Client: How does a binder hold a helical surface where small alanines and glycines lie among greasy side chains and polar amides? My target is the PE family immunomodulator PE35 from Mycobacterium tuberculosis.

Its sequence: MEKMSHDPIAADIGTQVSDNALHGVTAGSTALTSVTGLVPAGADEVSAQAATAFTSEGIQLLASNASAQDQLHRAGEAVQDVARTYSQIDDGAAGVFA

My starting minibinder, of 72 residues: SSELEKLLEEQKKLNEEQIKYYKEGQKLAEEIKKKGGDVEDKIKELQEIIDKLRELNKKLEEVVKKLKDFLS

The two are predicted to dock like this:
């Protein structure tokens, strides 16, 4: 299969996918952590309820983003592992059959 | 490798768009913290940003699915 056999670009792409996923986790964690506990000082009840609902939504988004990025990280590692495995098999097959 | 390159570029664009919305959300949250009181419109703007970020998370999950299909 041309896609995965002995393709150093595929291994590099897998690494970049995993690195990008890690950056996505870090960006999401930083941003959403900085907005947790959003309660306006002296807020009326409508504003306080909106801030509480937003905080709850932000926490759920943080968990959802972490899950999606973790799956991407694992997919990037799988691409890298498959590309490395094909490279090792090709080198061995060229060397000796026994 | 052309399919992998397309998927990588899609992931990069989605992450960049997420970071843009994260920055907008952080700015709005800081404005809300400073003002206090009557900030319902800005909290609604934050909710719209959260909805966009949820959509982008779904698109990232589709990139995962396409990568898994590519490997299968």
């Amino acid at each position: 299969m041309e896609k995965m056999s002995h393709d150093p670009i595929a291994a590099d792409i897998g690494t970049q996918v995993s690195d990008n996923a890690l950056h996505g986790v870090t960006a999401g964690s930083t941003a959403l952590t900085s907005v947790t506990g959003l309660v306006p000082a002296g807020a009326d009840e409508v504003s306080a309820q909106a801030a509480t609902a937003f905080t709850s939504e932000g926490i759920q988004l943080l968990a959802s983003n972490a899950s999606a990025q973790d799956q991407l990280h694992r997919a990037g590692e799988a691409v890298q592992d498959v590309a490395r495995t094909y490279s090792q098999i090709d080198d061995g097959a060229a060397g000796v059959f026994a | 490798s052309s399919e992998l390159e397309k998927l990588l570029e899609e992931q990069k664009k989605l992450n960049e768009e997420q970071i843009k919305y994260y920055k907008e959300g952080q700015k709005l949250a800081e404005e809300i913290k400073k003002k206090g009181g009557d900030v319902e419109d800005k909290i609604k703007e934050l909710q719209e940003i959260i909805d966009k970020l949820r959509e982008l998370n779904k698109k990232l999950e589709e990139v995962v699915k396409k990568l898994k299909d590519f490997l299968s």

Consultant: The binder lays two helices, joined by a loop, along that surface. Every structure and outcome here is predicted, not measured. Swaps are always in the binder, and each variant is compared with the reference, meaning the best design so far.

Client: I'm planning to introduce p.Leu8Ser/p.Tyr22Phe/p.Gly25Ala. What happens to binding?

Consultant: Predicted binding stays put, and so does the reference. Serine gives up most of leucine's contact with target Ile13, Gln16 and Val17. Phe22 keeps tyrosine's place against target Ala27, Gly28 and Ala31 and adds Leu32 and Asn65, while Ala25, like glycine, only grazes target Val35. A loss and a gain may be cancelling.

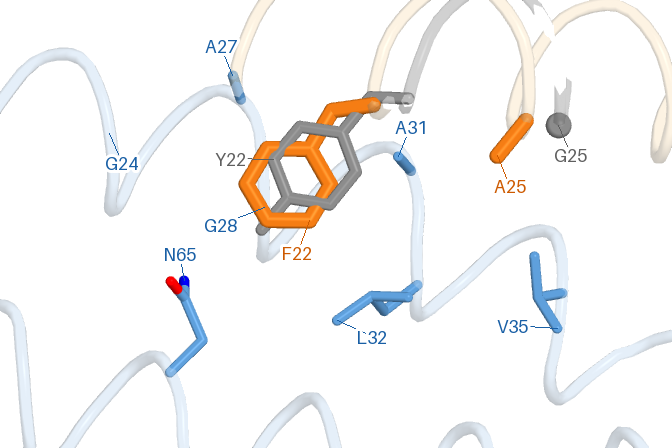
The p.Tyr22Phe/p.Gly25Ala swaps, with old side chains gray, new ones orange, and target residues including Ala27, Ala31 and Val35 blue. Throughout, dashed lines are the polar contacts of just the one model drawn; the discussion ignores those that don't recur across predictions.

Client: If the p.Lys12Asn/p.Asn15Lys/p.Tyr22Phe variant were made, would it lose grip?

Consultant: No, its modelled grip stays about the same, so it isn't kept. On the first helix, Asn12 gains a hydrogen bond to target Asn20. Lys15 bonds to that residue too and stretches along target His23, and Phe22 again reaches target Leu32. However, binder Leu46 and Ile50 lose contact with target Phe54, which may offset those additions.

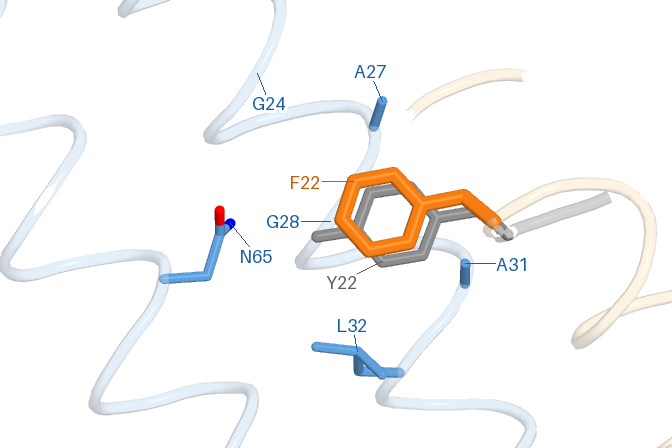
The p.Tyr22Phe swap beside target Ala27, Gly28, Ala31 and Leu32.

Client: Does p.Asp38Thr represent an improvement?

Consultant: Yes, a predicted improvement, and it becomes the reference. This loop aspartate has no steady partner, whereas threonine brushes target Asp44 and Ser47. The backbones of binder Val39 and Glu40 now hydrogen-bond to target Ser47. Removing a negative charge near target Asp44 plausibly lets the loop settle closer.

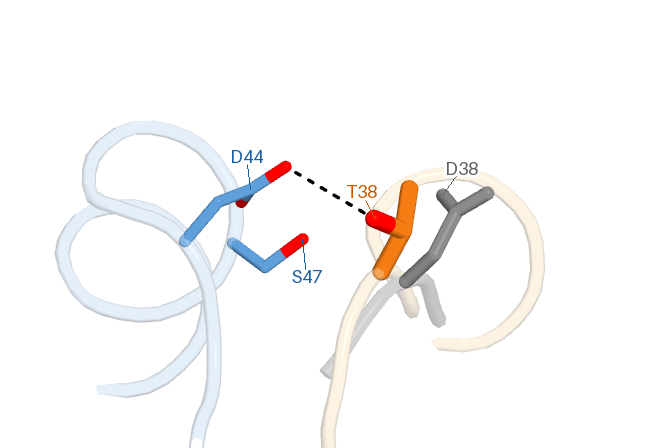
The p.Asp38Thr swap with target Asp44 and Ser47.

Client: Is binding better after p.Ile43Leu, or not?

Consultant: Not. It's predicted to be worse, so Ile43 stays. On the second helix, leucine keeps isoleucine's contacts with target Ala50 and Ala51 and adds Phe54. Elsewhere, binder Leu4 loses target Val79 and binder Ala29 loses target Val35, though other contacts form. The local contacts don't explain the decline.

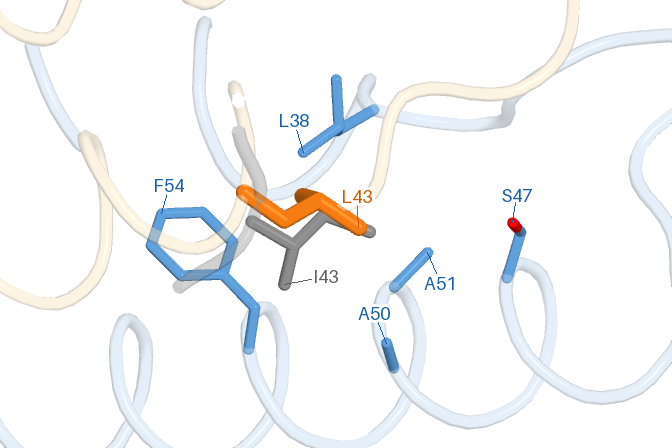
The p.Ile43Leu swap near target Ala50, Ala51 and Phe54.

Client: Would p.Asn15Lys/p.Gly25Ala/p.Ile49Val be predicted to bind less well than the reference?

Consultant: No, better binding is predicted, and all three swaps carry forward. Asn15 bonds to the backbone of target Asn20, while the longer lysine both bonds to that residue and lies against it and target His23. Ala25 still only skims target Val35, and position 49 has no steady target contact either way. Alanine may stabilize the helix, where nearby binder Ala29 now meets target Ser34 and Leu38, but no single swap can take the credit.

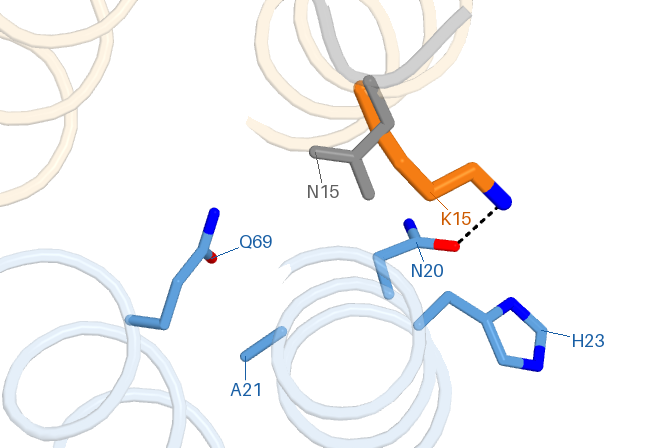
The p.Asn15Lys swap with target Asn20 and His23.

Client: I'm worried p.Gln11Asn/p.Ala25Gly/p.Val64Ile might wreck binding. Should I be?

Consultant: Yes, binding is predicted to worsen greatly, and the reference stands. There, Gln11 hydrogen-bonds to target Asn20 and the backbone of Val17, Ala25 lies near target Val35, and Val64 rests on target Gln71 and Leu72. The variant can't be placed reliably, so its contacts are unknown. A shorter amide, a more flexible helix or added bulk could each contribute.

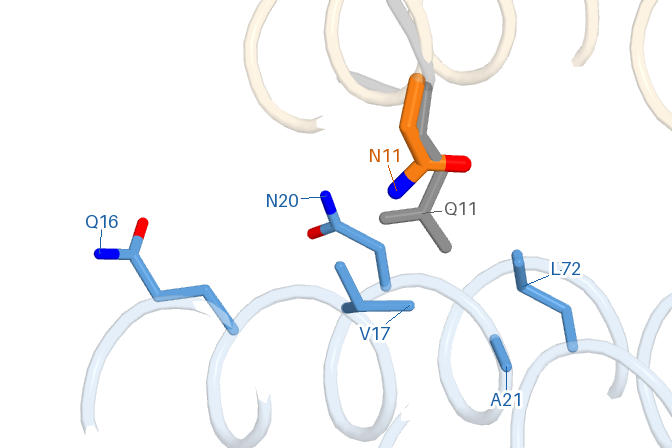
The p.Gln11Asn swap with target Val17, Asn20 and Leu72.

Client: What happens to binding if I introduce p.Ile50Asn?

Consultant: Computed binding decreases sharply, so the swap is dropped. Ile50, on the second helix, sits against target Phe54. Asparagine still touches that ring and also target Leu61, but touching needn't be favorable. The likely cost is burying an amide, which must shed water, among side chains that offer it no hydrogen bonds.

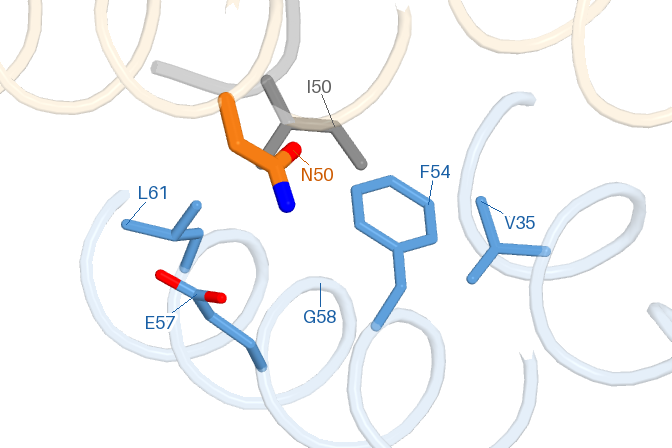
The p.Ile50Asn swap among target Val35, Phe54 and Leu61.

Client: Would p.Gln26Met/p.Ile32Tyr/p.Ile43Tyr loosen the grip?

Consultant: No, the predicted grip is about the same, and the reference is unchanged. Met26 adds target Thr30 to glutamine's contact with Ala31. Tyr32 meets target Leu38 as isoleucine does, and Tyr43 keeps target Phe54 while trading Ala50 for Ala53. These positions seem to have room for larger groups without rewarding this set.

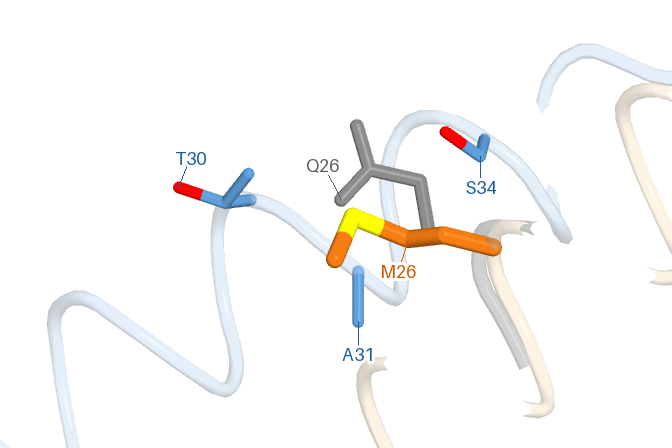
The p.Gln26Met swap beside target Thr30, Ala31 and Ser34.

Client: Is p.Lys12Asn/p.Tyr22Phe/p.Ile50Leu an improvement?

Consultant: Yes, a modelled improvement, making this the reference. Asn12 hydrogen-bonds to target Asn20, which lysine hardly reaches. Phe22 loses tyrosine's bond to target Asn65 but still covers Ala27, Gly28, Ala31 and Leu32, where the small residues leave room for a ring. Leu50 extends from target Phe54 to Val35 and Leu61. The first two swaps bring no gain in their earlier combination, so leucine's fit is a tempting explanation, but the background differs and it isn't isolated.

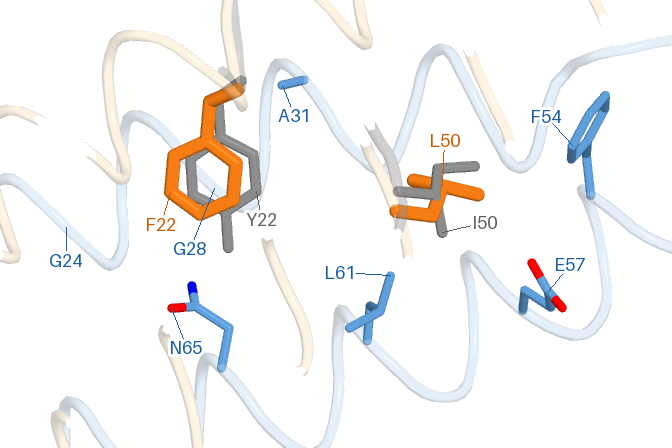
The p.Tyr22Phe/p.Ile50Leu swaps with target Gly28, Ala31, Phe54 and Leu61.

Client: Is binding better after p.Gln18Glu/p.Leu60Tyr/p.Val63Ala, or not?

Consultant: It's predicted to be far worse, and none is kept. In the reference, Gln18 hydrogen-bonds to target Asn65 and Gln69, while Leu60 and Val63 both lean on target Leu72. No trustworthy arrangement emerges for the variant, so I can only infer causes. Glutamate adds charge and removes a hydrogen-bond donor, tyrosine may crowd target Leu72, and alanine may leave a gap.

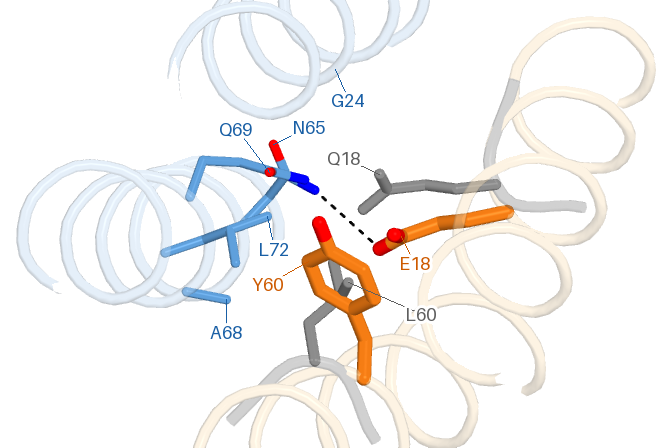
The p.Gln18Glu/p.Leu60Tyr swaps with target Asn65, Gln69 and Leu72.

Client: Is weaker binding expected from p.Gln11Asn/p.Lys15Asn/p.Phe22Val?

Consultant: Yes, much weaker binding is predicted, so the reference holds. All three shorten side chains on the first helix. Asn11 keeps target Asn20 but loses Val17. Asn15 loses lysine's hydrogen bonds to target Asn20 and His23, and Val22 touches target Ala27 and Ala31 without covering Gly28 or Leu32. Their combined loss of reach probably matters.

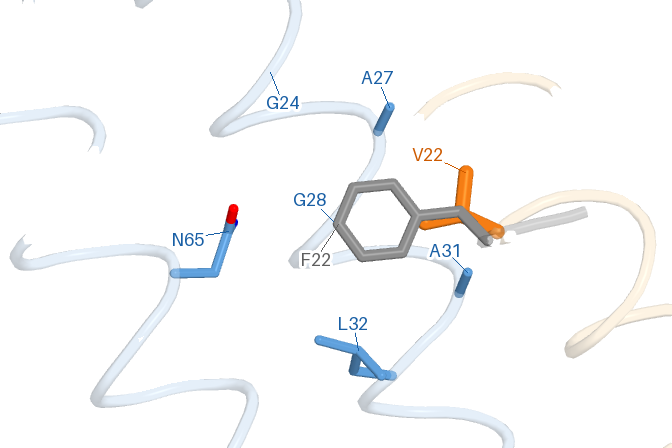
The p.Phe22Val swap by target Ala27, Gly28, Ala31 and Leu32.

Client: Should I worry that p.Lys33Met might wreck binding?

Consultant: No, it seems to leave predicted binding alone, and Lys33 stays. Late in the first helix, lysine lightly touches target Gly37, Leu38 and Ala41. Methionine makes firmer nonpolar contact with target Leu38, but binder Ala29 loses that same partner, perhaps an even trade.

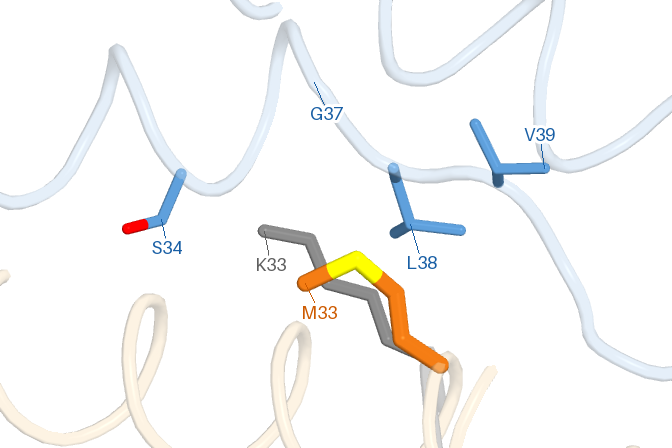
The p.Lys33Met swap near target Gly37 and Leu38.

Client: I'm planning p.Gln11Asn/p.Leu50Ile/p.Val64Ile. What happens to binding?

Consultant: It's expected to stay put, leaving the reference in place. Asn11 keeps target Asn20 and exchanges Val17 for Leu72. Ile50 retains only target Phe54, and Ile64 adds target Ala68 to Gln71 and Leu72. Since Asn11 and Ile64 are tolerated here, suspicion for their earlier collapse falls on the accompanying p.Ala25Gly, although other positions differ too.

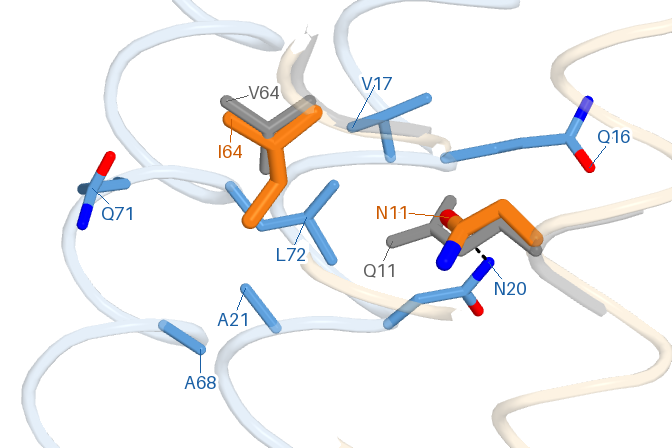
The p.Gln11Asn/p.Val64Ile swaps with target Asn20, Ala68, Gln71 and Leu72.

Client: If p.Gln11Leu/p.Gln26Glu/p.Val64Ile were made, would it lose grip?

Consultant: No, its computed grip is much the same, and it isn't adopted. Leu11 gives up glutamine's side-chain hydrogen bonds but still lies against target Val17 and Asn20 and adds Leu72, so nonpolar contact may compensate. Glu26 meets target Ala31 as glutamine does, and Ile64 again adds target Ala68.

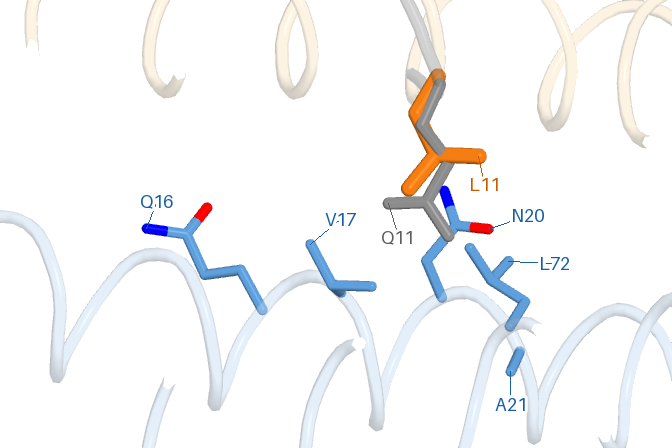
The p.Gln11Leu swap among target Val17, Asn20 and Leu72.

Client: Does p.Lys33Ala/p.Ile43Arg/p.Leu60Phe improve binding?

Consultant: No, predicted binding is neither better nor worse, so the reference remains. Arg43 preserves isoleucine's contacts with target Ala50 and Phe54, probably through its hydrocarbon stem, and adds target Val46 and a hydrogen bond to Ser47. Phe60 takes leucine's place on target Leu72. Of lysine's faint contacts, Ala33 retains only target Leu38.

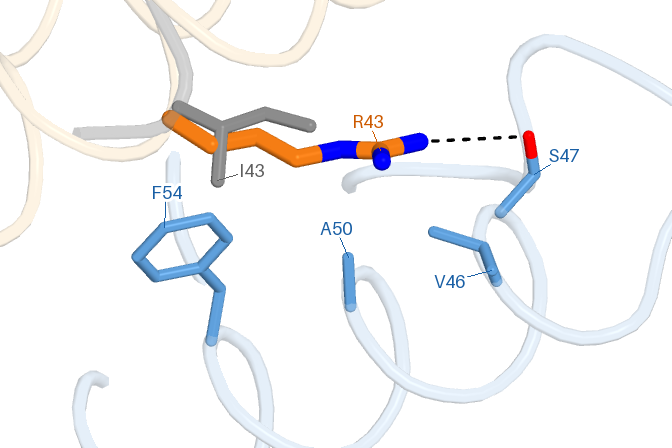
The p.Ile43Arg swap with target Val46, Ser47, Ala50 and Phe54.

Client: Which design is best overall?

Consultant: The one carrying p.Lys12Asn/p.Asn15Lys/p.Tyr22Phe/p.Gly25Ala/p.Asp38Thr/p.Ile49Val/p.Ile50Leu. It is predicted to bind far better than the start, with a confidently modelled interface.

Its sequence: SSELEKLLEEQNKLKEEQIKYFKEAQKLAEEIKKKGGTVEDKIKELQEVLDKLRELNKKLEEVVKKLKDFLS

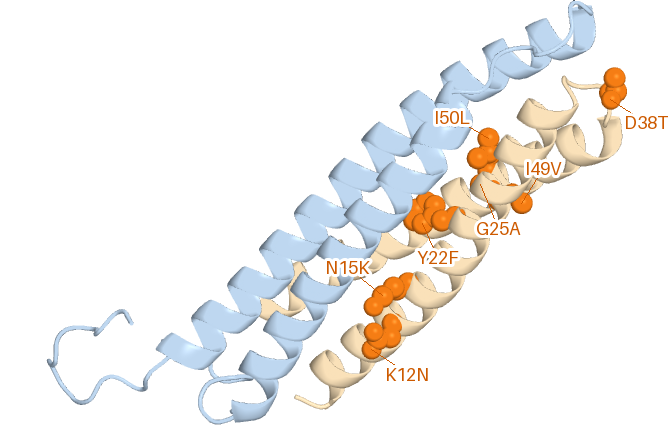
The final complex, with the target pale blue, the binder pale orange, and side chains that differ from the start as orange spheres.

Client: So what does this target want from a binder?

Consultant: The predictions favor a long nonpolar seam. Binder Leu4 and Leu8 cover target Ile13, and an aromatic ring at binder position 22 lies over target Gly28 and its neighboring alanines. Binder Ile43, Leu46 and Leu50 gather around target Phe54, and binder Leu60, Val63 and Val64 around target Leu72.

They also favor polar partners for the target's amides: binder Gln11, Asn12 and Lys15 at target Asn20, and binder Gln18 at target Asn65 and Gln69. In the binder's loop, neutral Thr38 in place of aspartate is the only gain traced to a single swap. Binder Ala25 seems worth keeping, while positions 26, 32 and 33 appear permissive.

They argue against asparagine at binder position 50 and leucine at 43, although tyrosine and arginine pass at 43 in combinations. They also disfavor shortening binder residues 11, 15 and 22 together, or charging 18 while reshaping 60 and 63, with the blame inside each group unresolved.